We started with an 81-residue minibinder that rested its first and third helices against the helices and loops of its target, an RrF2 family transcriptional regulator from the Rhizobium/Agrobacterium group.

This was the target: MRLKRESEVAIAILAACANAKGGQIRTVEAARAAGTTASFAAQVVPSLVQAGLIEARRGRRGGLALTQPAGDILLGDVIARMQPELIASARTEENLTGRDPTAELCKIVMGADDVIRAYLDRFSIADLANKNRPGPLHQDRRKKGSDHKTYSAKTSLPDGICR

And this was the starting design: DEEEEELRKMRAKYIYMLKFFGASDKMLKKFLKKVEKASKNFSAKKLPKAMKKIFDRYLERIEDDDDDDDDDDDDLKLLKQ

Here is the predicted structure of the unmutated complex.
Amino acid sequence: MRLKRESEVAIAILAACANAKGGQIRTVEAARAAGTTASFAAQVVPSLVQAGLIEARRGRRGGLALTQPAGDILLGDVIARMQPELIASARTEENLTGRDPTAELCKIVMGADDVIRAYLDRFSIADLANKNRPGPLHQDRRKKGSDHKTYSAKTSLPDGICR
Amino acid sequence: DEEEEELRKMRAKYIYMLKFFGASDKMLKKFLKKVEKASKNFSAKKLPKAMKKIFDRYLERIEDDDDDDDDDDDDLKLLKQ
């Protein structure tokens, strides 16, 4: 699974808004927090507004603000809106491949997508913001020295079976 | 020619984004004027980077409500670096 740069920046902008004093941050400042250019952040902001995740107020006293508490913004929801092909949500259901494989293969793929979505929905923007650093999406989980549960952490079990 | 069309698309995209962030018509005209100056001083290969720097500067001005362009010639020198 590979996040596009737009998705990474979108999530970082949301986290920057969550950390903003007064609940509002200018796009240029959000870009710095996201480790990207102002122009790239500016390309992403309209998508976040269209998705209803931020408000962008124009003008001198303007800026970006979350439309809801950061704890209510689930990572799976953000990714489903920014990069739906990673989750293959219901909105791709009708033209899901039309590639003609067996119906059984399609069911298996949709099940895998559900697992990914369920895992991502265990995390919110608040979780990222509380451990936010300038730069990429890395969170403080690497403080433990455990840098990648990326593959063997039994993340393939979506039904809340935790360790 | 292909380069020319790509530059037109970039310019249109930057205009759209500046409008989204609340740029006035006056500011858009200033932006376009600076982009035109850059097109005379940079090759088509280097112009996209120059346009991006100009856009970043104007976005900052919009968010700071700073309507003055302060160094047309100096900006071009910095962009060449």
């Amino acid at each position: 699974m590979r996040l596009k740069r737009e998705s990474e920046v979108a999530i970082a902008i949301l986290a920057a808004c969550a950390n903003a004093k007064g609940g509002q941050i200018r796009t240029v400042e959000a870009a710095r927090a996201a480790g990207t250019t102002a122009s790239f952040a500016a390309q992403v902001v309209p998508s976040l507004v269209q998705a209803g995740l931020i408000e962008a107020r124009r003008g001198r006293r303007g800026g970006l603000a979350l439309t809801q508490p950061a704890g209510d913004i689930l990572l799976g929801d953000v990714i489903a809106r920014m990069q739906p092909e990673l989750i293959a949500s219901a909105r791709t259901e009708e033209n899901l491949t039309g590639r003609d494989p067996t119906a059984e293969l399609c069911k298996i793929v949709m099940g895998a997508d559900d697992v990914i979505r369920a895992y991502l929905d265990r995390f919110s923007i608040a979780d990222l913001a509380n451990k936010n650093r300038p730069g990429p999406l890395h969170q403080d989980r690497r403080k433990k020295g455990s840098d990648h549960k990326t593959y063997s952490a039994k993340t393939s079990l979506p039904d809340g079976i935790c360790r | 020619d292909e380069e020319e069309e790509e530059l037109r698309k970039m310019r249109a995209k930057y205009i759209y984004m500046l409008k989204f962030f609340g740029a006035s018509d006056k500011m858009l005209k200033k932006f376009l004027k600076k982009v035109e100056k850059a097109s005379k001083n940079f090759s088509a290969k280097k112009l996209p980077k120059a346009m991006k720097k100009i856009f970043d500067r104007y976005l900052e001005r919009i968010e700071d409500d700073d309507d003055d362009d302060d160094d047309d010639d100096d900006d071009l020198k910095l962009l060449k670096q």

On the binder's first helix, M17, F20 and F21 covered a patch around target A42, V45 and P46. The third helix laid F55 and L59 across target T27, V28, A38 and S39, and ended in an acidic stretch near target R26 and R60. Every structure and binding outcome here was computed, and none was measured.

The first variant combined G22A, in a loop grazing target R58, with L59F, where leucine had rested on target T27, V28 and A38. It was predicted to bind far less strongly than the start. No reliable pose emerged; perhaps the ring was too bulky, or the loop needed glycine's flexibility.

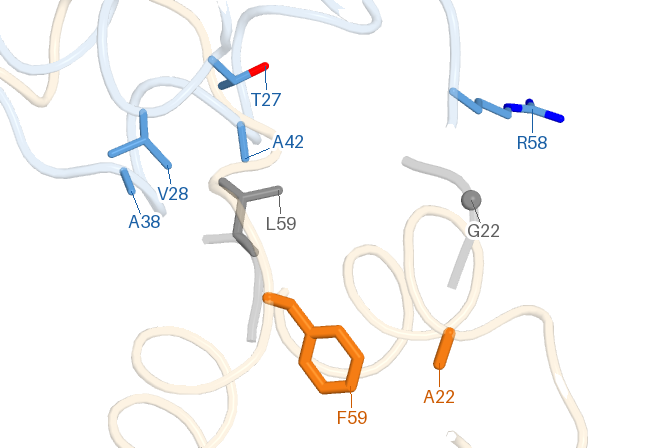
L59F and G22A are overlaid on the earlier pose, with old side chains gray, new ones orange, and target T27, V28, A38 and R58 blue. Only one of the repeated predictions is pictured each time, with dashes for its possible hydrogen bonds; the discussion ignores those that don't recur across predictions.

L59F came up again with F21Y and E63W. F21 had sat against target T27, A42 and V45, while E63 hydrogen-bonded to target T27 and V28. Placed in the starting design, these replacements shifted predicted binding unfavorably. The pose was uncertain, but tryptophan could hardly have accepted hydrogen bonds as glutamate did.

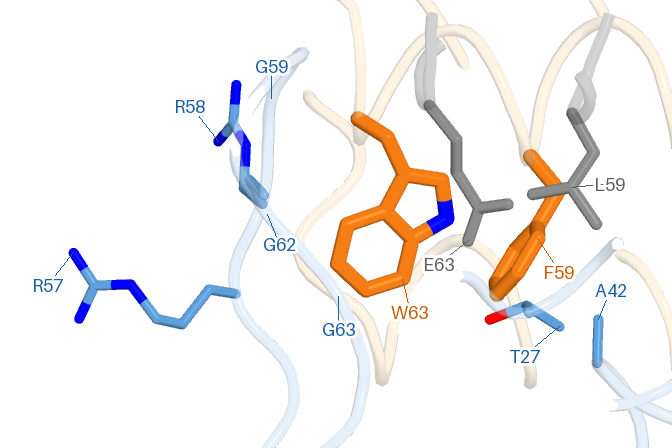
E63W and L59F appear beside target T27, A42 and R58.

Next came F20Y and K52E. F20 had touched target V45, P46, V49 and A56, while K52, on the third helix, only brushed target S39. In this variant, the binder's modelled hold was far stronger. E52 hydrogen-bonded to target T37 and S39, whereas Y20 kept its backbone bond to target R58 but packed only against P46. A carboxylate suits those target hydroxyls, which may explain the gain, though neither replacement was tested alone. Both were carried forward.

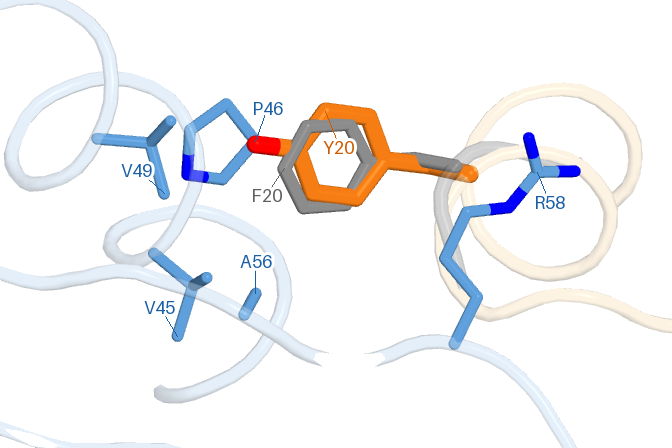
F20Y is shown with target V45, P46, V49, A56 and R58.

D56A and D64G then removed two acids. D56 had touched target A38 and bonded to the S39 backbone; D64, just past the third helix, had a salt bridge to target R26. Once both replacements were in, predicted affinity was higher. A56 made little contact, but G64 bonded backbone to backbone with target R61. Glycine may have let the loops fit together more closely. This became the best design so far.

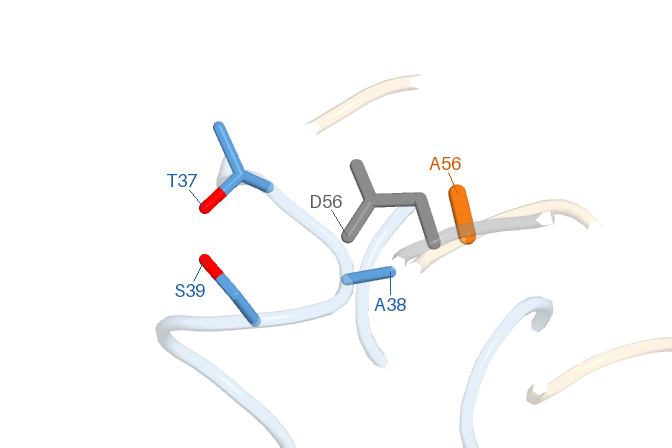
D56A is shown near target T37, A38 and S39.

Y20M, E52N and I62E altered the ring on target P46, the glutamate bonded to target A38 and S39, and a third-helix isoleucine against target G59. With these applied, predicted binding was greatly reduced. There was no dependable pose to inspect, though the shorter, neutral asparagine might have missed glutamate's partners.

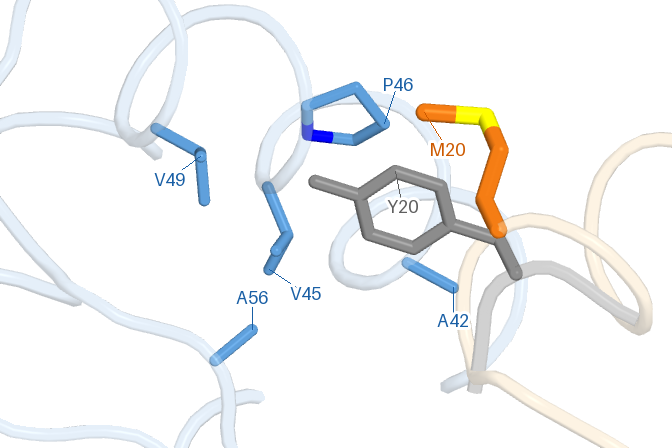
Y20M is laid onto the earlier pose beside target V45, P46 and V49.

Another variant paired F21N, at the ring on target T27, A42 and V45, with E60R, at a third-helix glutamate against target V28. Swapping these in was predicted to leave a much weaker binder. N21 only grazed target R58, the binder's R60 scarcely met target V28, and the backbone bonds to target R61 vanished. A small amide was probably a poor cover for that largely nonpolar patch.

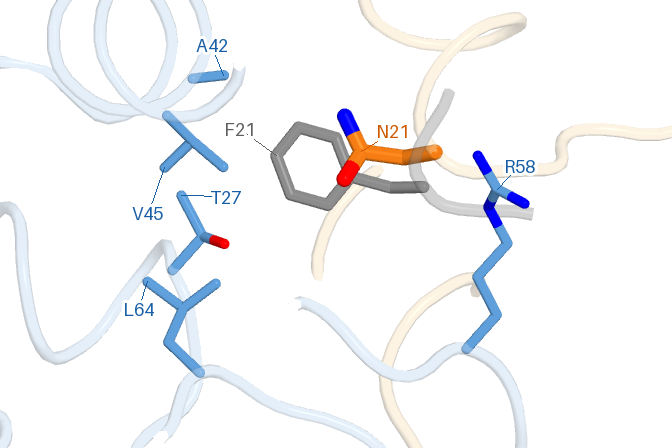
F21N is drawn with target T27, A42, V45 and R58.

In the binder's loops, G22Y and D66E replaced residues that had skimmed target R58 and G59, and target R60, respectively. This variant was predicted to bind less strongly. Y22 leaned on target R58 and E66 found no lasting partner, while binder Y20 and F21 lost their backbone bonds to the target. Losing glycine may have disturbed the neighboring backbone.

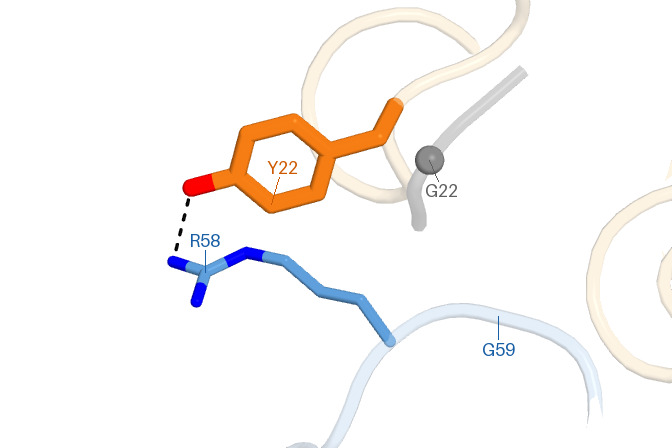
G22Y appears next to target R58 and G59.

E52K and E63K reversed two charges. E52 had bonded to target A38 and S39, and E63 to target T27, alongside R26. Placed in the best design so far, the pair shifted computed binding sharply for the worse. No convincing pose remained, plausibly because lysine's side chain cannot accept those hydrogen bonds and would repel nearby arginines.

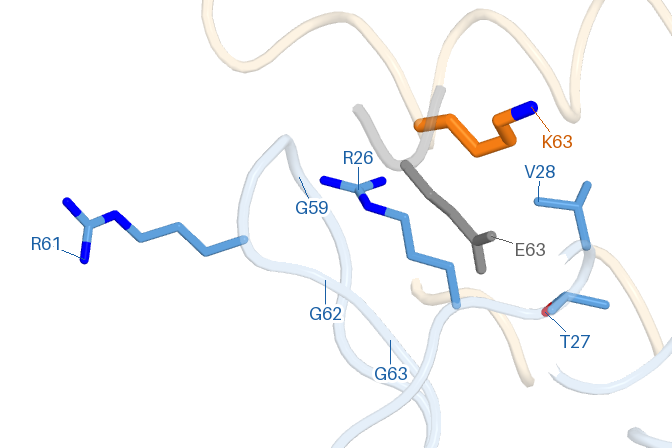
E63K is shown among target R26, T27, V28 and R61.

E63K also appeared with F21Y, at the ring on target A42 and V45, and D66Y, in loose contact with target R60. Here the binder's predicted hold was far weaker. Its placement was unresolved; besides the charge reversal, burying tyrosine's hydroxyl at position 21 may have been costly.

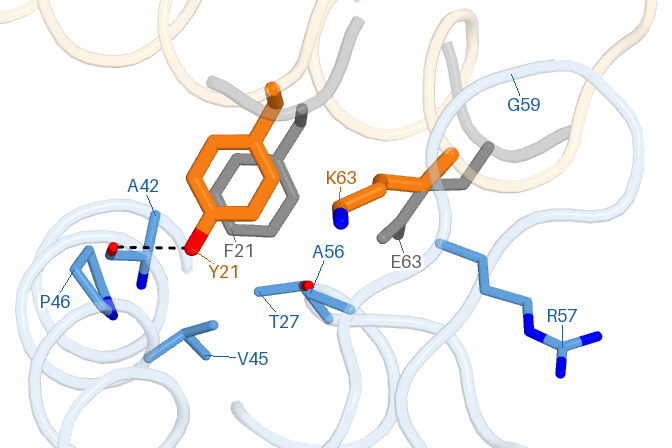
E63K and F21Y are drawn with target T27, A42, V45 and G59.

Then came M17L, E60D and K80A. M17 had lain on target A42 and Q43, E60 on target V28, and K80, in the tail, had no regular partner. With all three in the sequence, expected affinity was higher. L17 and D60 kept those contacts, and D60 added a salt bridge to target R26. That charge pair may have helped, as might leucine's less flexible side chain, but their effects could not be separated. All three joined the best design so far.

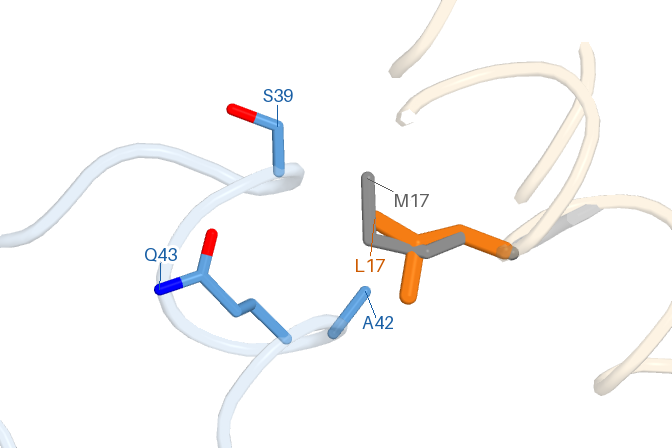
M17L is shown against target S39, A42 and Q43.

F21E and E63D changed the ring and the glutamate that both met target T27. With these applied, computed binding was much reduced. E21 hydrogen-bonded to target T27 but lost the ring's packing, and D63 merely rested on target R60. Charge probably suited the nonpolar patch badly, and aspartate may have lacked glutamate's reach.

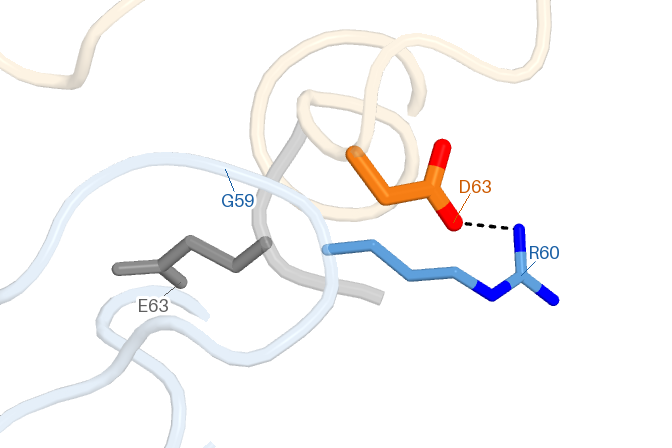
E63D appears near target G59 and R60, with the old binder laid onto the new pose.

Y20V, F55D and E63Y replaced the tyrosine on target P46, the phenylalanine over target A38, S39 and A42, and the glutamate at target T27. Swapping them in left what was modelled as a far weaker binder. It had no trustworthy pose, possibly because aromatic packing and glutamate's hydrogen bonds were given up together.

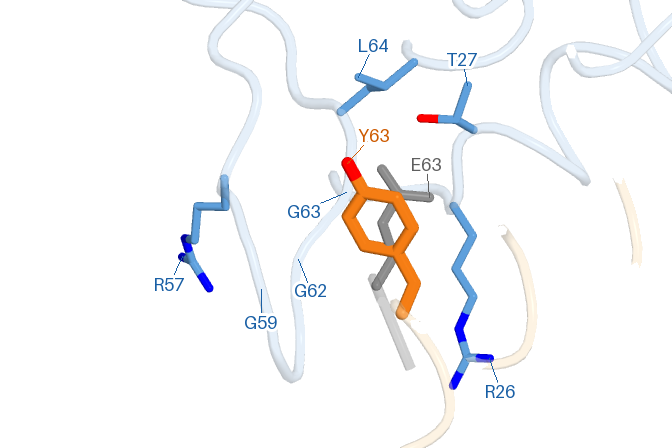
E63Y is overlaid on the earlier pose near target R26, T27 and G62.

E52Y changed the glutamate at target T37, A38 and S39, and D65E a loop residue skirting target R60 and R61. This variant was predicted to bind much less strongly. Yet Y52 touched the same residues, and E65 gained a salt bridge to target R26. The hydrogen bonds to target S39 were gone, however, suggesting that packing could not replace a carboxylate at the start of that target helix.

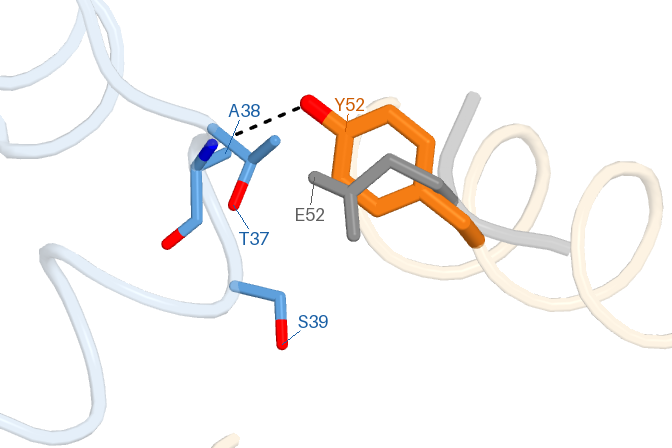
E52Y is drawn beside target T37, A38 and S39.

K13E, at a first-helix lysine brushing target Q43, came with F21R and E63V, both at contacts with target T27. The binder's computed hold was much weaker. No clear pose was found; the new arginine would have brought charge to a nonpolar patch, while valine's side chain offered no hydrogen bonds.

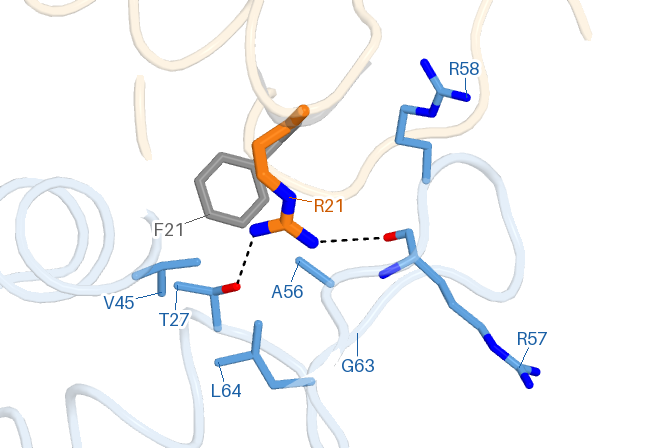
F21R is shown with target T27, V45, A56 and R58.

Along the third helix, E52M and F55M replaced residues meeting target A38 and S39, and I62Y one whose backbone bonded to target R60. Once these were in, predicted affinity was far lower. M52 hardly reached target S39, M55 lost steady contact, and Y62 bonded to the backbone of target G59 instead. Methionine apparently supplied neither the acid's hydrogen bonds nor the ring's broad face.

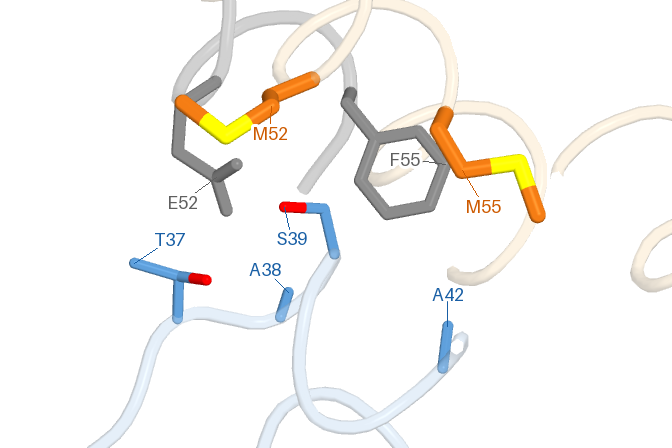
E52M and F55M appear with target T37, A38, S39 and A42.

L17M, F21V and I62M exchanged hydrophobic residues: L17 had touched target A42 and Q43, F21 target T27, A42 and V45, and I62 the backbone of target R60. With these applied, modelled binding fell steeply. M17 still packed, adding target S39, but V21 only skimmed target R58 and M62 had no stable partner. Methionine had served at position 17 before, so valine's small size seemed a likelier cause.

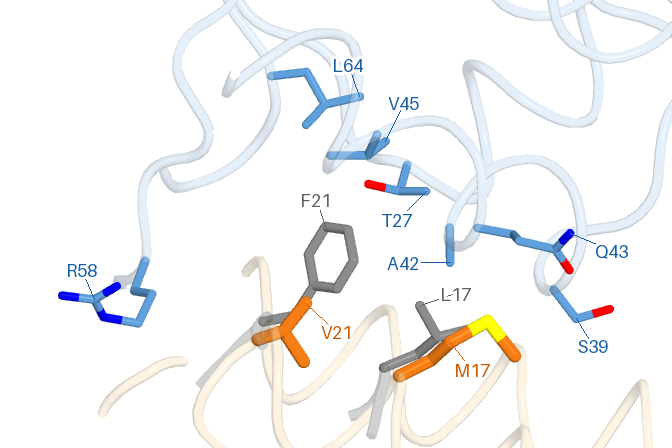
L17M and F21V are shown near target T27, A42, Q43 and V45.

F55A and A56L moved bulk from a position covering target A38, S39 and A42 to one scarcely reaching target V28 and A38. The swap was expected to leave a far weaker binder. No pose was well supported, and leucine next door presumably could not stand in for the ring.

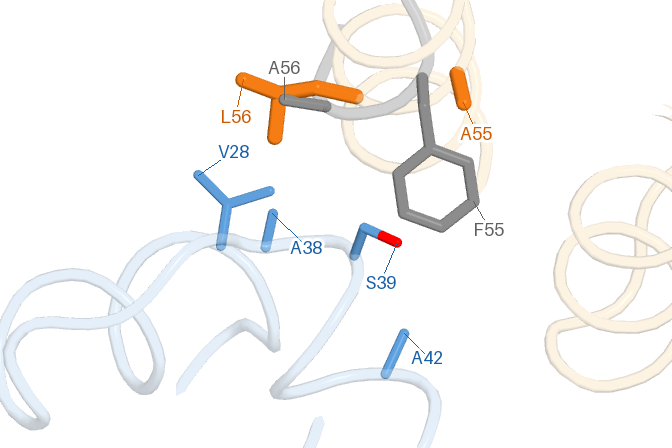
F55A and A56L are drawn with target V28, A38, S39 and A42.

F21I and E52Q replaced the ring on target T27, A42 and V45 and neutralized the glutamate bonded to target A38 and S39. This variant was predicted to bind far less strongly. I21 lay against target A56, R57 and R58 instead, and Q52 made only glancing contacts. Shape at one position and charge at the other may both have mattered.

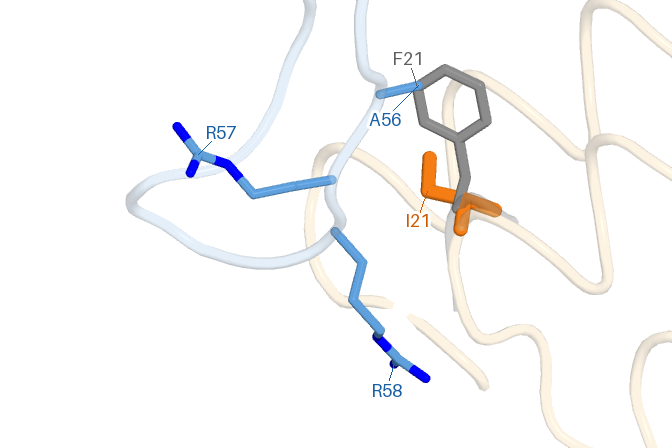
F21I appears beside target A56, R57 and R58, with the old binder laid onto the new pose.

The best design overall therefore carried M17L, F20Y, K52E, D56A, E60D, D64G and K80A. It was predicted to bind far better than the start, with a confidently modelled interface.

This was its sequence: DEEEEELRKMRAKYIYLLKYFGASDKMLKKFLKKVEKASKNFSAKKLPKAMEKIFARYLDRIEGDDDDDDDDDDDLKLLAQ

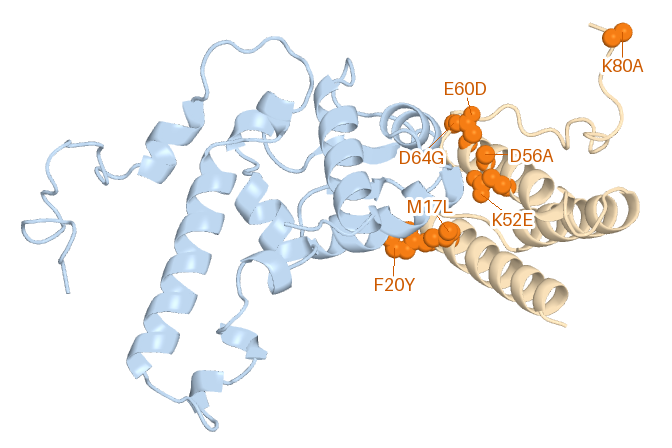
The whole complex shows the target in pale blue and the binder in pale orange, with side chains that differ from the start as orange spheres.

So what did this target want? The predictions favored a hydrophobic center on the binder: F21 on target T27, A42 and V45, and F55 over target A38, S39 and A42, flanked by the binder's L17, Y20 and L59. Around it they favored well-placed acids, with E52 bonding to target A38 and S39, E63 to target T27, and D60 pairing with target R26. They also favored glycines at binder positions 22 and 64, where the nearby backbone bonded to the target loop from R58 to G62.

Because the replacements came in groups, each preference remained an inference. Still, the predictions argued against replacing F21 or F55, even with other hydrophobic residues, against enlarging G22 or L59, and against shortening, neutralizing or reversing the charge of the glutamates at positions 52 and 63.